# Designing a nanobody against a DUF3168 domain-containing protein

The target is a DUF3168 domain-containing protein: MSEIKINAALVAGLAAAALGVPTAEEGTNFTPPAVSLPWAAWFNLPADTDVASLGVGGMDETVGVFQVDLNYPLNGGTKAILTAVQKLRDYFVAGRSLVYQTQCVHIERVTRNNLRPVDGWQQINVSIYYSANTIRPEV

The starting nanobody, numbered sequentially like the target, is: EVQLVESGGGLVQAGGSLRLSCAASGSISNVFQAGWYRQAPGKQRVVVASINSLDITNYSNSVKGRFTISRDNAKNTVYLQMNSLKPEDTAVYYCWLTLLRGGFYWGQGTQVTVSS

All structures and binding effects described here are predicted by computation rather than measured.

## The CDR2 loop and the side of CDR3

Problem 1. The binder's Leu54 rests on Ala15 and Ala16 of a target helix. Does L54R improve predicted affinity?

Solution. No, predicted affinity drops sharply, and no reliable pose emerges. A long, charged arginine probably suits these small nonpolar residues poorly. The starting design remains the parent, which only an improvement replaces.

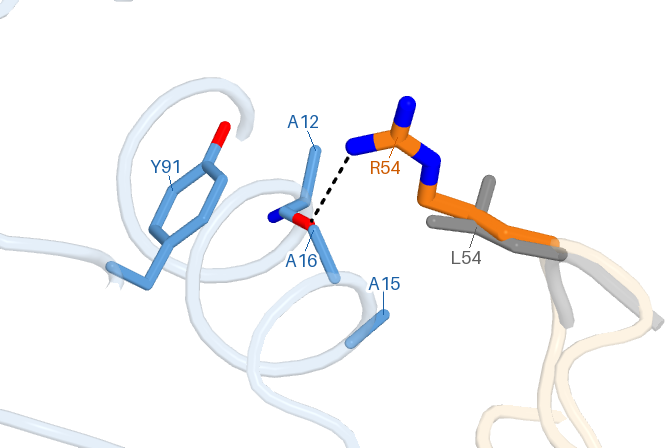
L54R near target Ala12, Ala15, Ala16 and Tyr91, with the old side chain gray, the new one orange and target residues blue. The close-ups each come from a single predicted structure, whose polar contacts are dashed; a bond that most other predictions lack is treated as absent in the text.

Problem 2. L54S puts a small polar residue at the same site. Is that a gain, a loss or neutral for modelled binding?

Solution. A large modelled loss, again without a clear pose. Two very different polar replacements fare badly, suggesting that leucine's hydrophobic surface matters.

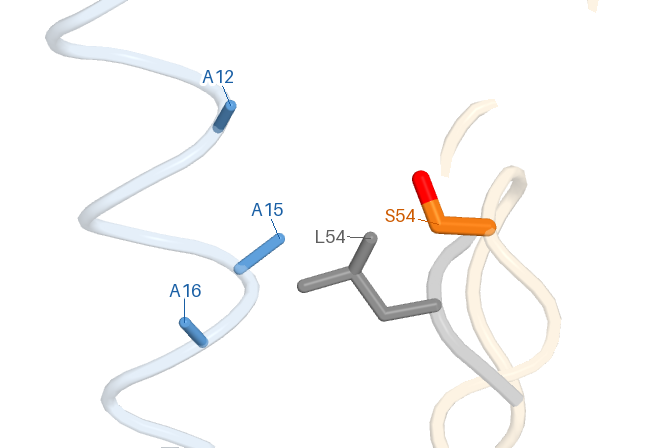
L54S beside target Ala12, Ala15 and Ala16.

Problem 3. In CDR3, Phe104 lies against target Pro22, Phe30 and Pro33. What is F104L expected to do to binding?

Solution. Likely nothing: the prediction is about level, so the parent stays. Leucine keeps target Pro22 and Phe30 but misses Pro33, so an aromatic ring seems optional.

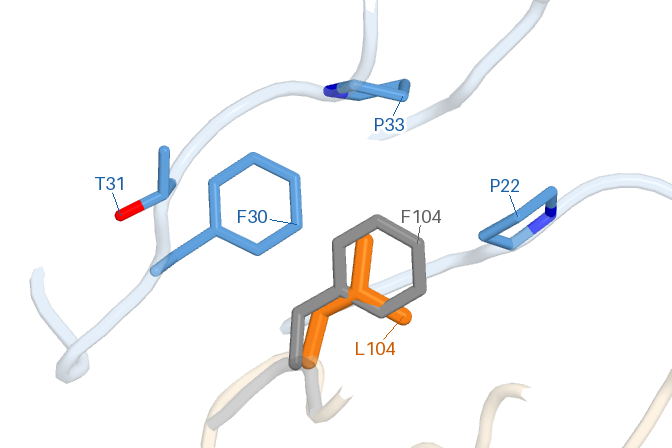
F104L among target Pro22, Phe30, Thr31 and Pro33.

Problem 4. Ile56 in CDR2 touches target Ala16 and Ala18. Does I56Q sacrifice predicted binding strength?

Solution. Yes, much predicted strength is sacrificed, and the binder's placement becomes uncertain. A polar amide is probably a poor partner for alanine methyl groups.

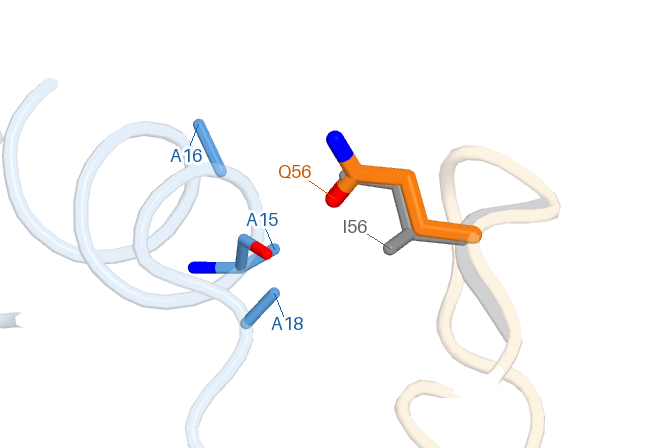
I56Q laid onto the parent's pose, near target Ala15, Ala16 and Ala18.

Problem 5. Asn52 in CDR2 hydrogen-bonds to the backbone of target Ala15, near Ile56's alanine partners. Would N52D with I56A compromise the modelled hold?

Solution. Yes, severely, with no dependable pose predicted. Aspartate's charged side chain cannot donate a hydrogen bond, and alanine offers less packing surface, so either mutation could be responsible.

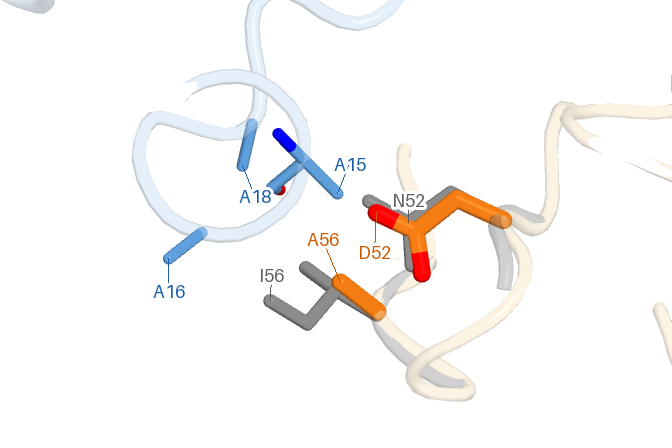
N52D and I56A laid onto the parent's pose, near target Ala15, Ala16 and Ala18.

Problem 6. This round pairs N52D with G102I, at a CDR3 glycine that grazes target Thr28. Is the computed effect on affinity enhancing, neutral or detrimental?

Solution. Strongly detrimental, with no settled pose computed. Disrupting the bond to target Ala15 is again plausible, but isoleucine could also strain CDR3.

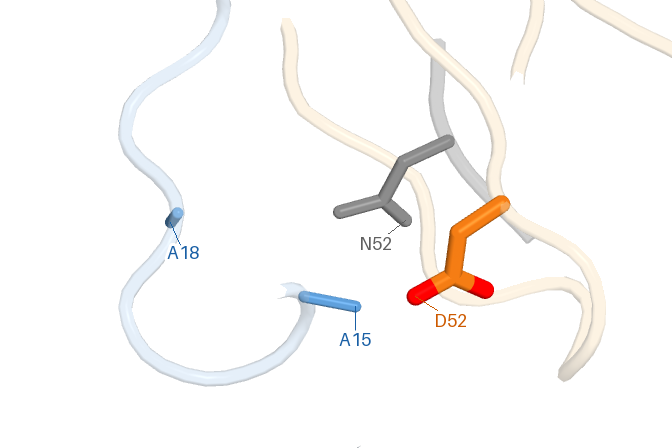
N52D beside target Ala15 and Ala18.

## CDR3 and its neighboring loops

Problem 7. Phe32 in CDR1 contacts target Val11, Ala15 and Thr23, while Gly103 in CDR3 skims target Thr28, Asn29 and Phe30. Does F32L with G103T improve predicted affinity?

Solution. No, predicted affinity falls steeply, leaving no trustworthy pose. Reduced packing at position 32 or lost backbone freedom at 103 might explain it.

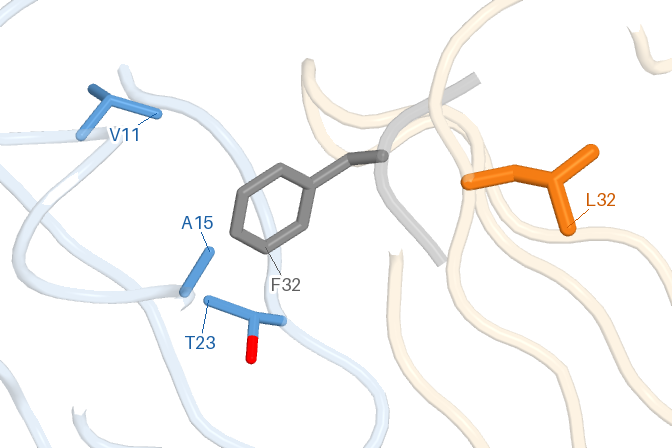
F32L near target Val11, Ala15 and Thr23.

Problem 8. In CDR3, Thr98 hydrogen-bonds to the backbone of target Thr23, and Phe104 meets target Pro22, Phe30 and Pro33. Would you label T98V with F104Y a gain, a loss or neutral for predicted binding?

Solution. A predicted gain, and both mutations enter the parent. Val98 trades the hydrogen bond for contact with target Pro22, Ala24 and Phe30. Tyr104 keeps its predecessor's partners and adds target Pro32, while binder Phe32 loses target Thr23. Broader nonpolar packing may be the reason, though neither mutation can be credited alone.

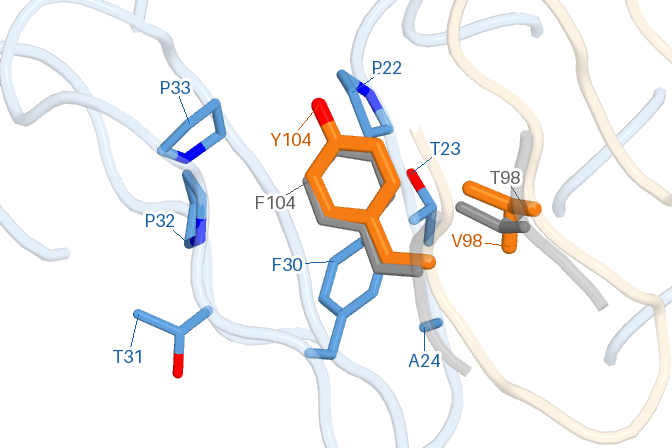
T98V and F104Y among target Pro22, Thr23, Ala24, Phe30, Pro32 and Pro33.

Problem 9. Binder Asn52 bonds to target Ala15, and the new Tyr104 covers the proline-rich patch around target Phe30. What is N52L with Y104V expected to do to binding?

Solution. It is expected to diminish it greatly, and no convincing pose appears. Leucine's side chain cannot hydrogen-bond, and valine may be too short for the patch.

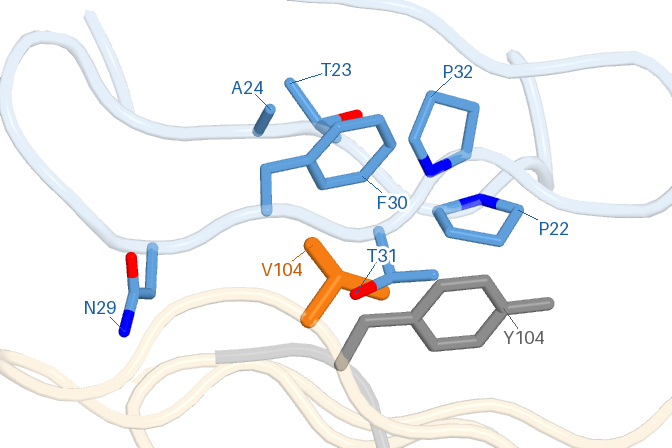
Y104V near target Pro22, Asn29, Phe30 and Pro32.

Problem 10. Leu100 in CDR3 only brushes target Val11. Does L100Q sacrifice computed binding strength?

Solution. Yes, computed strength declines. Gln100 finds no lasting partner, and binder Tyr37 loses target Pro33, although binder Gly103 gains a backbone hydrogen bond with target Asn29. Leucine may help position the loop despite its faint contact.

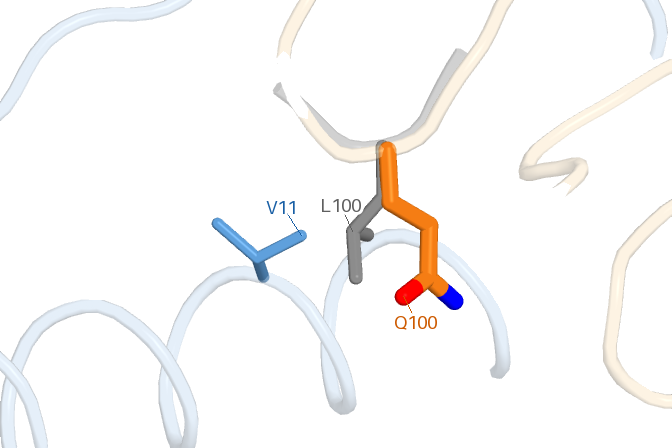
L100Q beside target Val11.

Problem 11. Arg101 in CDR3 scarcely reaches target Thr28. Would R101G compromise the modelled hold?

Solution. Unlikely; the modelled hold tightens, and R101G joins the parent. Gly101 has the same marginal contact, which does not explain the gain. Glycine might let the loop settle more comfortably.

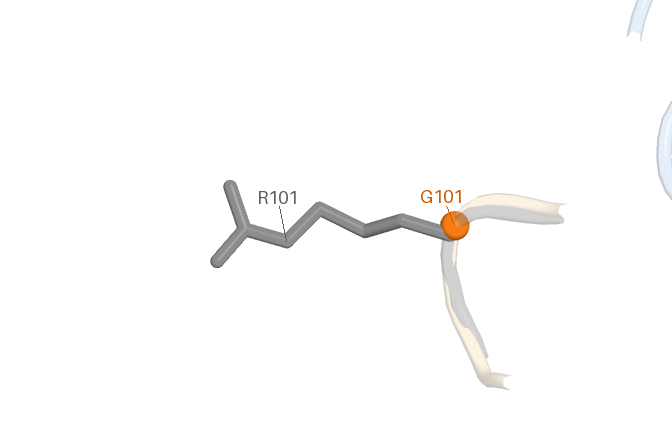
R101G, with no target residue close enough to be drawn.

## Across the target's helix, strand and loops

Problem 12. Binder Asn52 still bonds to target Ala15. Tyr104 covers its patch and shares a backbone hydrogen bond with target Asn29. Does N52D with Y104F improve predicted affinity?

Solution. No, predicted affinity plunges, and the pose is unresolved. Because the starting design accommodates Phe104, suspicion falls on N52D, though it is not tested alone.

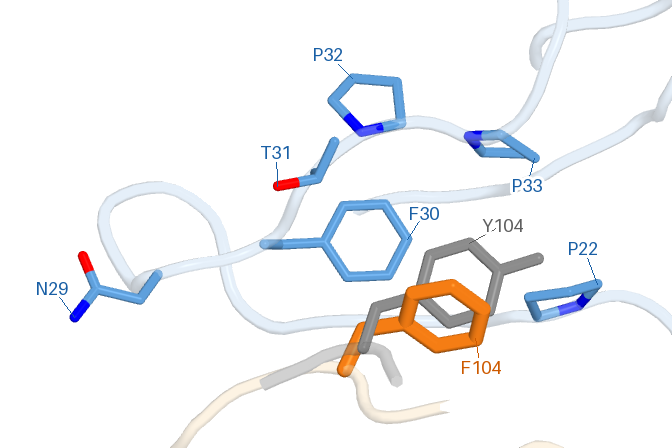
Y104F among target Pro22, Asn29, Phe30, Pro32 and Pro33.

Problem 13. In CDR2, Ser50 hydrogen-bonds to the backbone of target Gly20, and Leu54 covers target Ala15 and Ala16. Is S50T with L54G a gain, a loss or neutral for computed binding?

Solution. A heavy computed loss, without a credible pose. This fits the apparent need for leucine's surface in rounds 1 and 2, but threonine's extra methyl could also interfere.

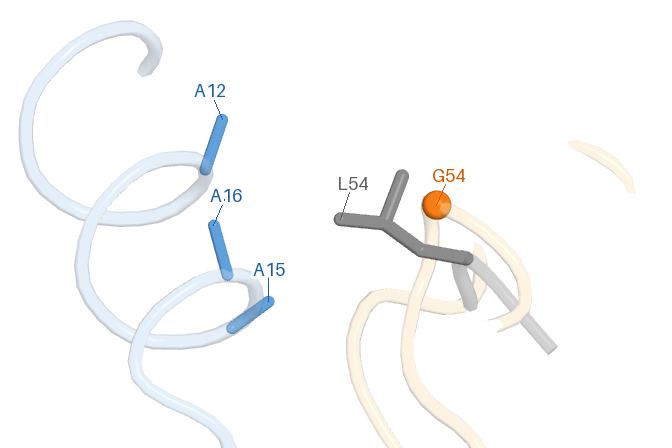
L54G beside target Ala12, Ala15 and Ala16.

Problem 14. Binder Phe32 now touches target Val11 and Ala15, and Val98 touches target Pro22 and Phe30. What is F32W with V98W predicted to do to binding?

Solution. It is predicted to weaken it greatly. Trp32 meets target Val11 and Thr23, while Trp98 shifts to target Thr23, Ala24 and Glu25. The backbone of binder Gly101 also bonds to Glu25, but binder Gln33 and Tyr104 lose packing against target Thr23 and Pro33, respectively. Two bulky rings probably distort the fit.

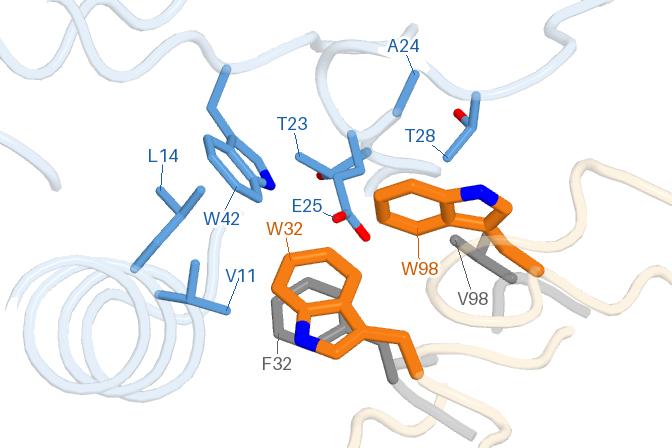
F32W and V98W near target Val11, Thr23, Ala24 and Glu25.

Problem 15. Binder Phe32 sits on the target helix, and Gly101 lightly touches target Thr28. Does F32L with G101N sacrifice modelled binding strength?

Solution. Yes, modelled strength falls a long way. Leu32 leaves the helix and merely grazes target Glu25, while Asn101 stays marginal. Binder Gln33 loses its bond to target Val21 and its contact with Pro22, and framework Gln44 loses target Ser36. Phenylalanine may brace this region, though replacing glycine could also contribute.

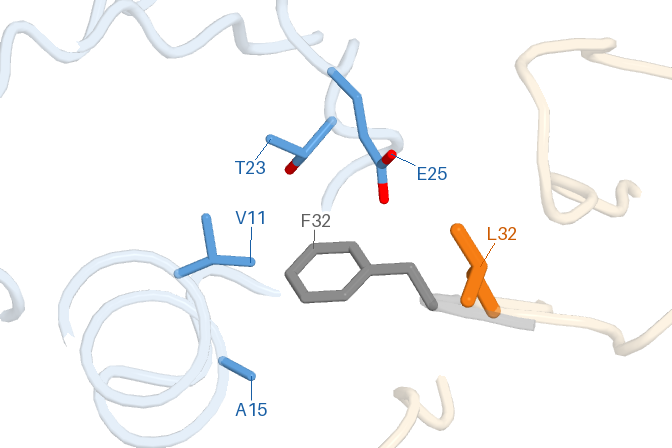
F32L near target Val11, Ala15, Thr23 and Glu25.

Problem 16. Gln33 in CDR1 bonds to the backbone of target Val21 and Thr23 and lies against Pro22 and Thr23. Binder Asn52 bonds to target Ala15. Would Q33F with N52Y compromise the predicted hold?

Solution. Yes, the predicted hold suffers badly, with no firm placement. Swapping both amides for rings probably removes hydrogen bonds and crowds the interface.

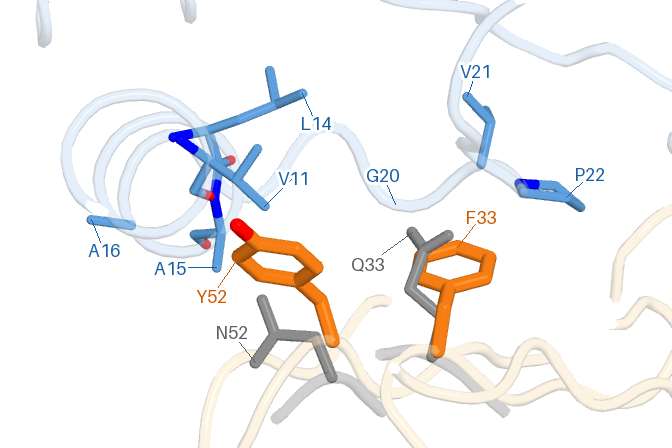
Q33F and N52Y laid onto the parent's pose, near target Ala15, Gly20, Val21 and Pro22.

Problem 17. Binder Tyr104 contacts target Pro22, Phe30, Pro32 and Pro33, with a backbone bond to Asn29. Is Y104M enhancing, neutral or detrimental for computed affinity?

Solution. Roughly neutral as computed, so the parent stays. Met104 retains only target Pro22 and Phe30, and binder Gln33 loses its packing against target Thr23. As with leucine in round 3, covering Pro22 and Phe30 may suffice.

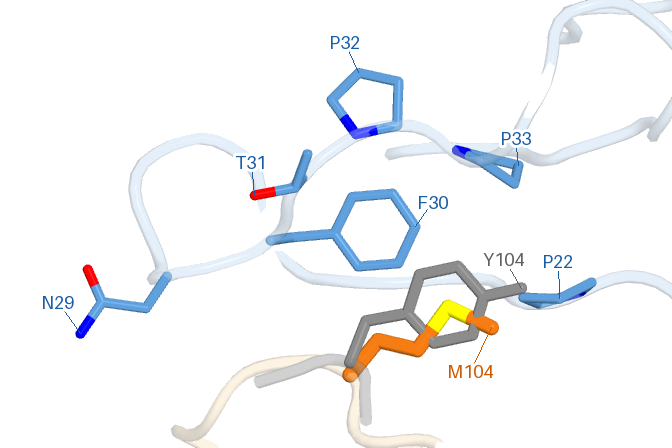
Y104M among target Pro22, Asn29, Phe30, Pro32 and Pro33.

## The whole interface

The best design carries T98V, R101G and F104Y. It is predicted to bind far better than the starting design, with moderate confidence in the modelled interface.

Its sequence is: EVQLVESGGGLVQAGGSLRLSCAASGSISNVFQAGWYRQAPGKQRVVVASINSLDITNYSNSVKGRFTISRDNAKNTVYLQMNSLKPEDTAVYYCWLVLLGGGYYWGQGTQVTVSS

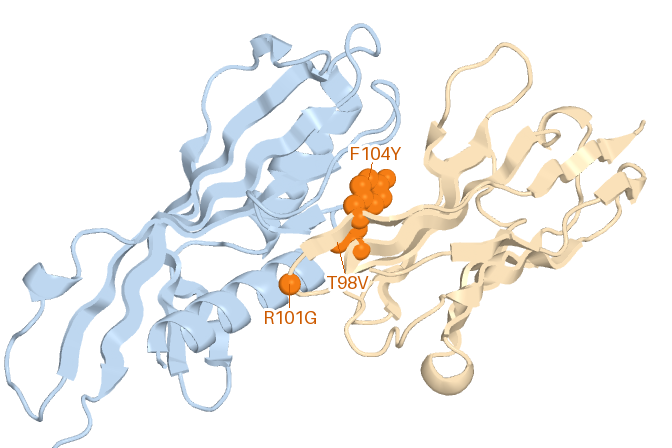
The final complex, with the target pale blue, the binder pale orange and the changes from the start as orange spheres.

The predictions favor hydrophobic cover for the target helix and nearby Ala18, supplied by binder Phe32, Leu54 and Ile56. They also favor keeping the binder's neutral polar Gln33, Ser50 and Asn52, which hydrogen-bond to the target backbone, although evidence for these three and Phe32 comes only from paired mutations. Framework Tyr37, Gln44, Arg45, Val47 and Trp106 meet the target loop between Pro33 and Pro38 and remain untested.

In CDR3, the favored combination places Val98 and a sizeable, largely nonpolar residue at 104, not necessarily aromatic, against target Pro22 and Phe30, with leucine at 100 and glycine at 101. The predictions argue against polar replacements at binder positions 54, 56 and 100, combinations that remove Asn52 or Phe32, and tryptophans at both 32 and 98.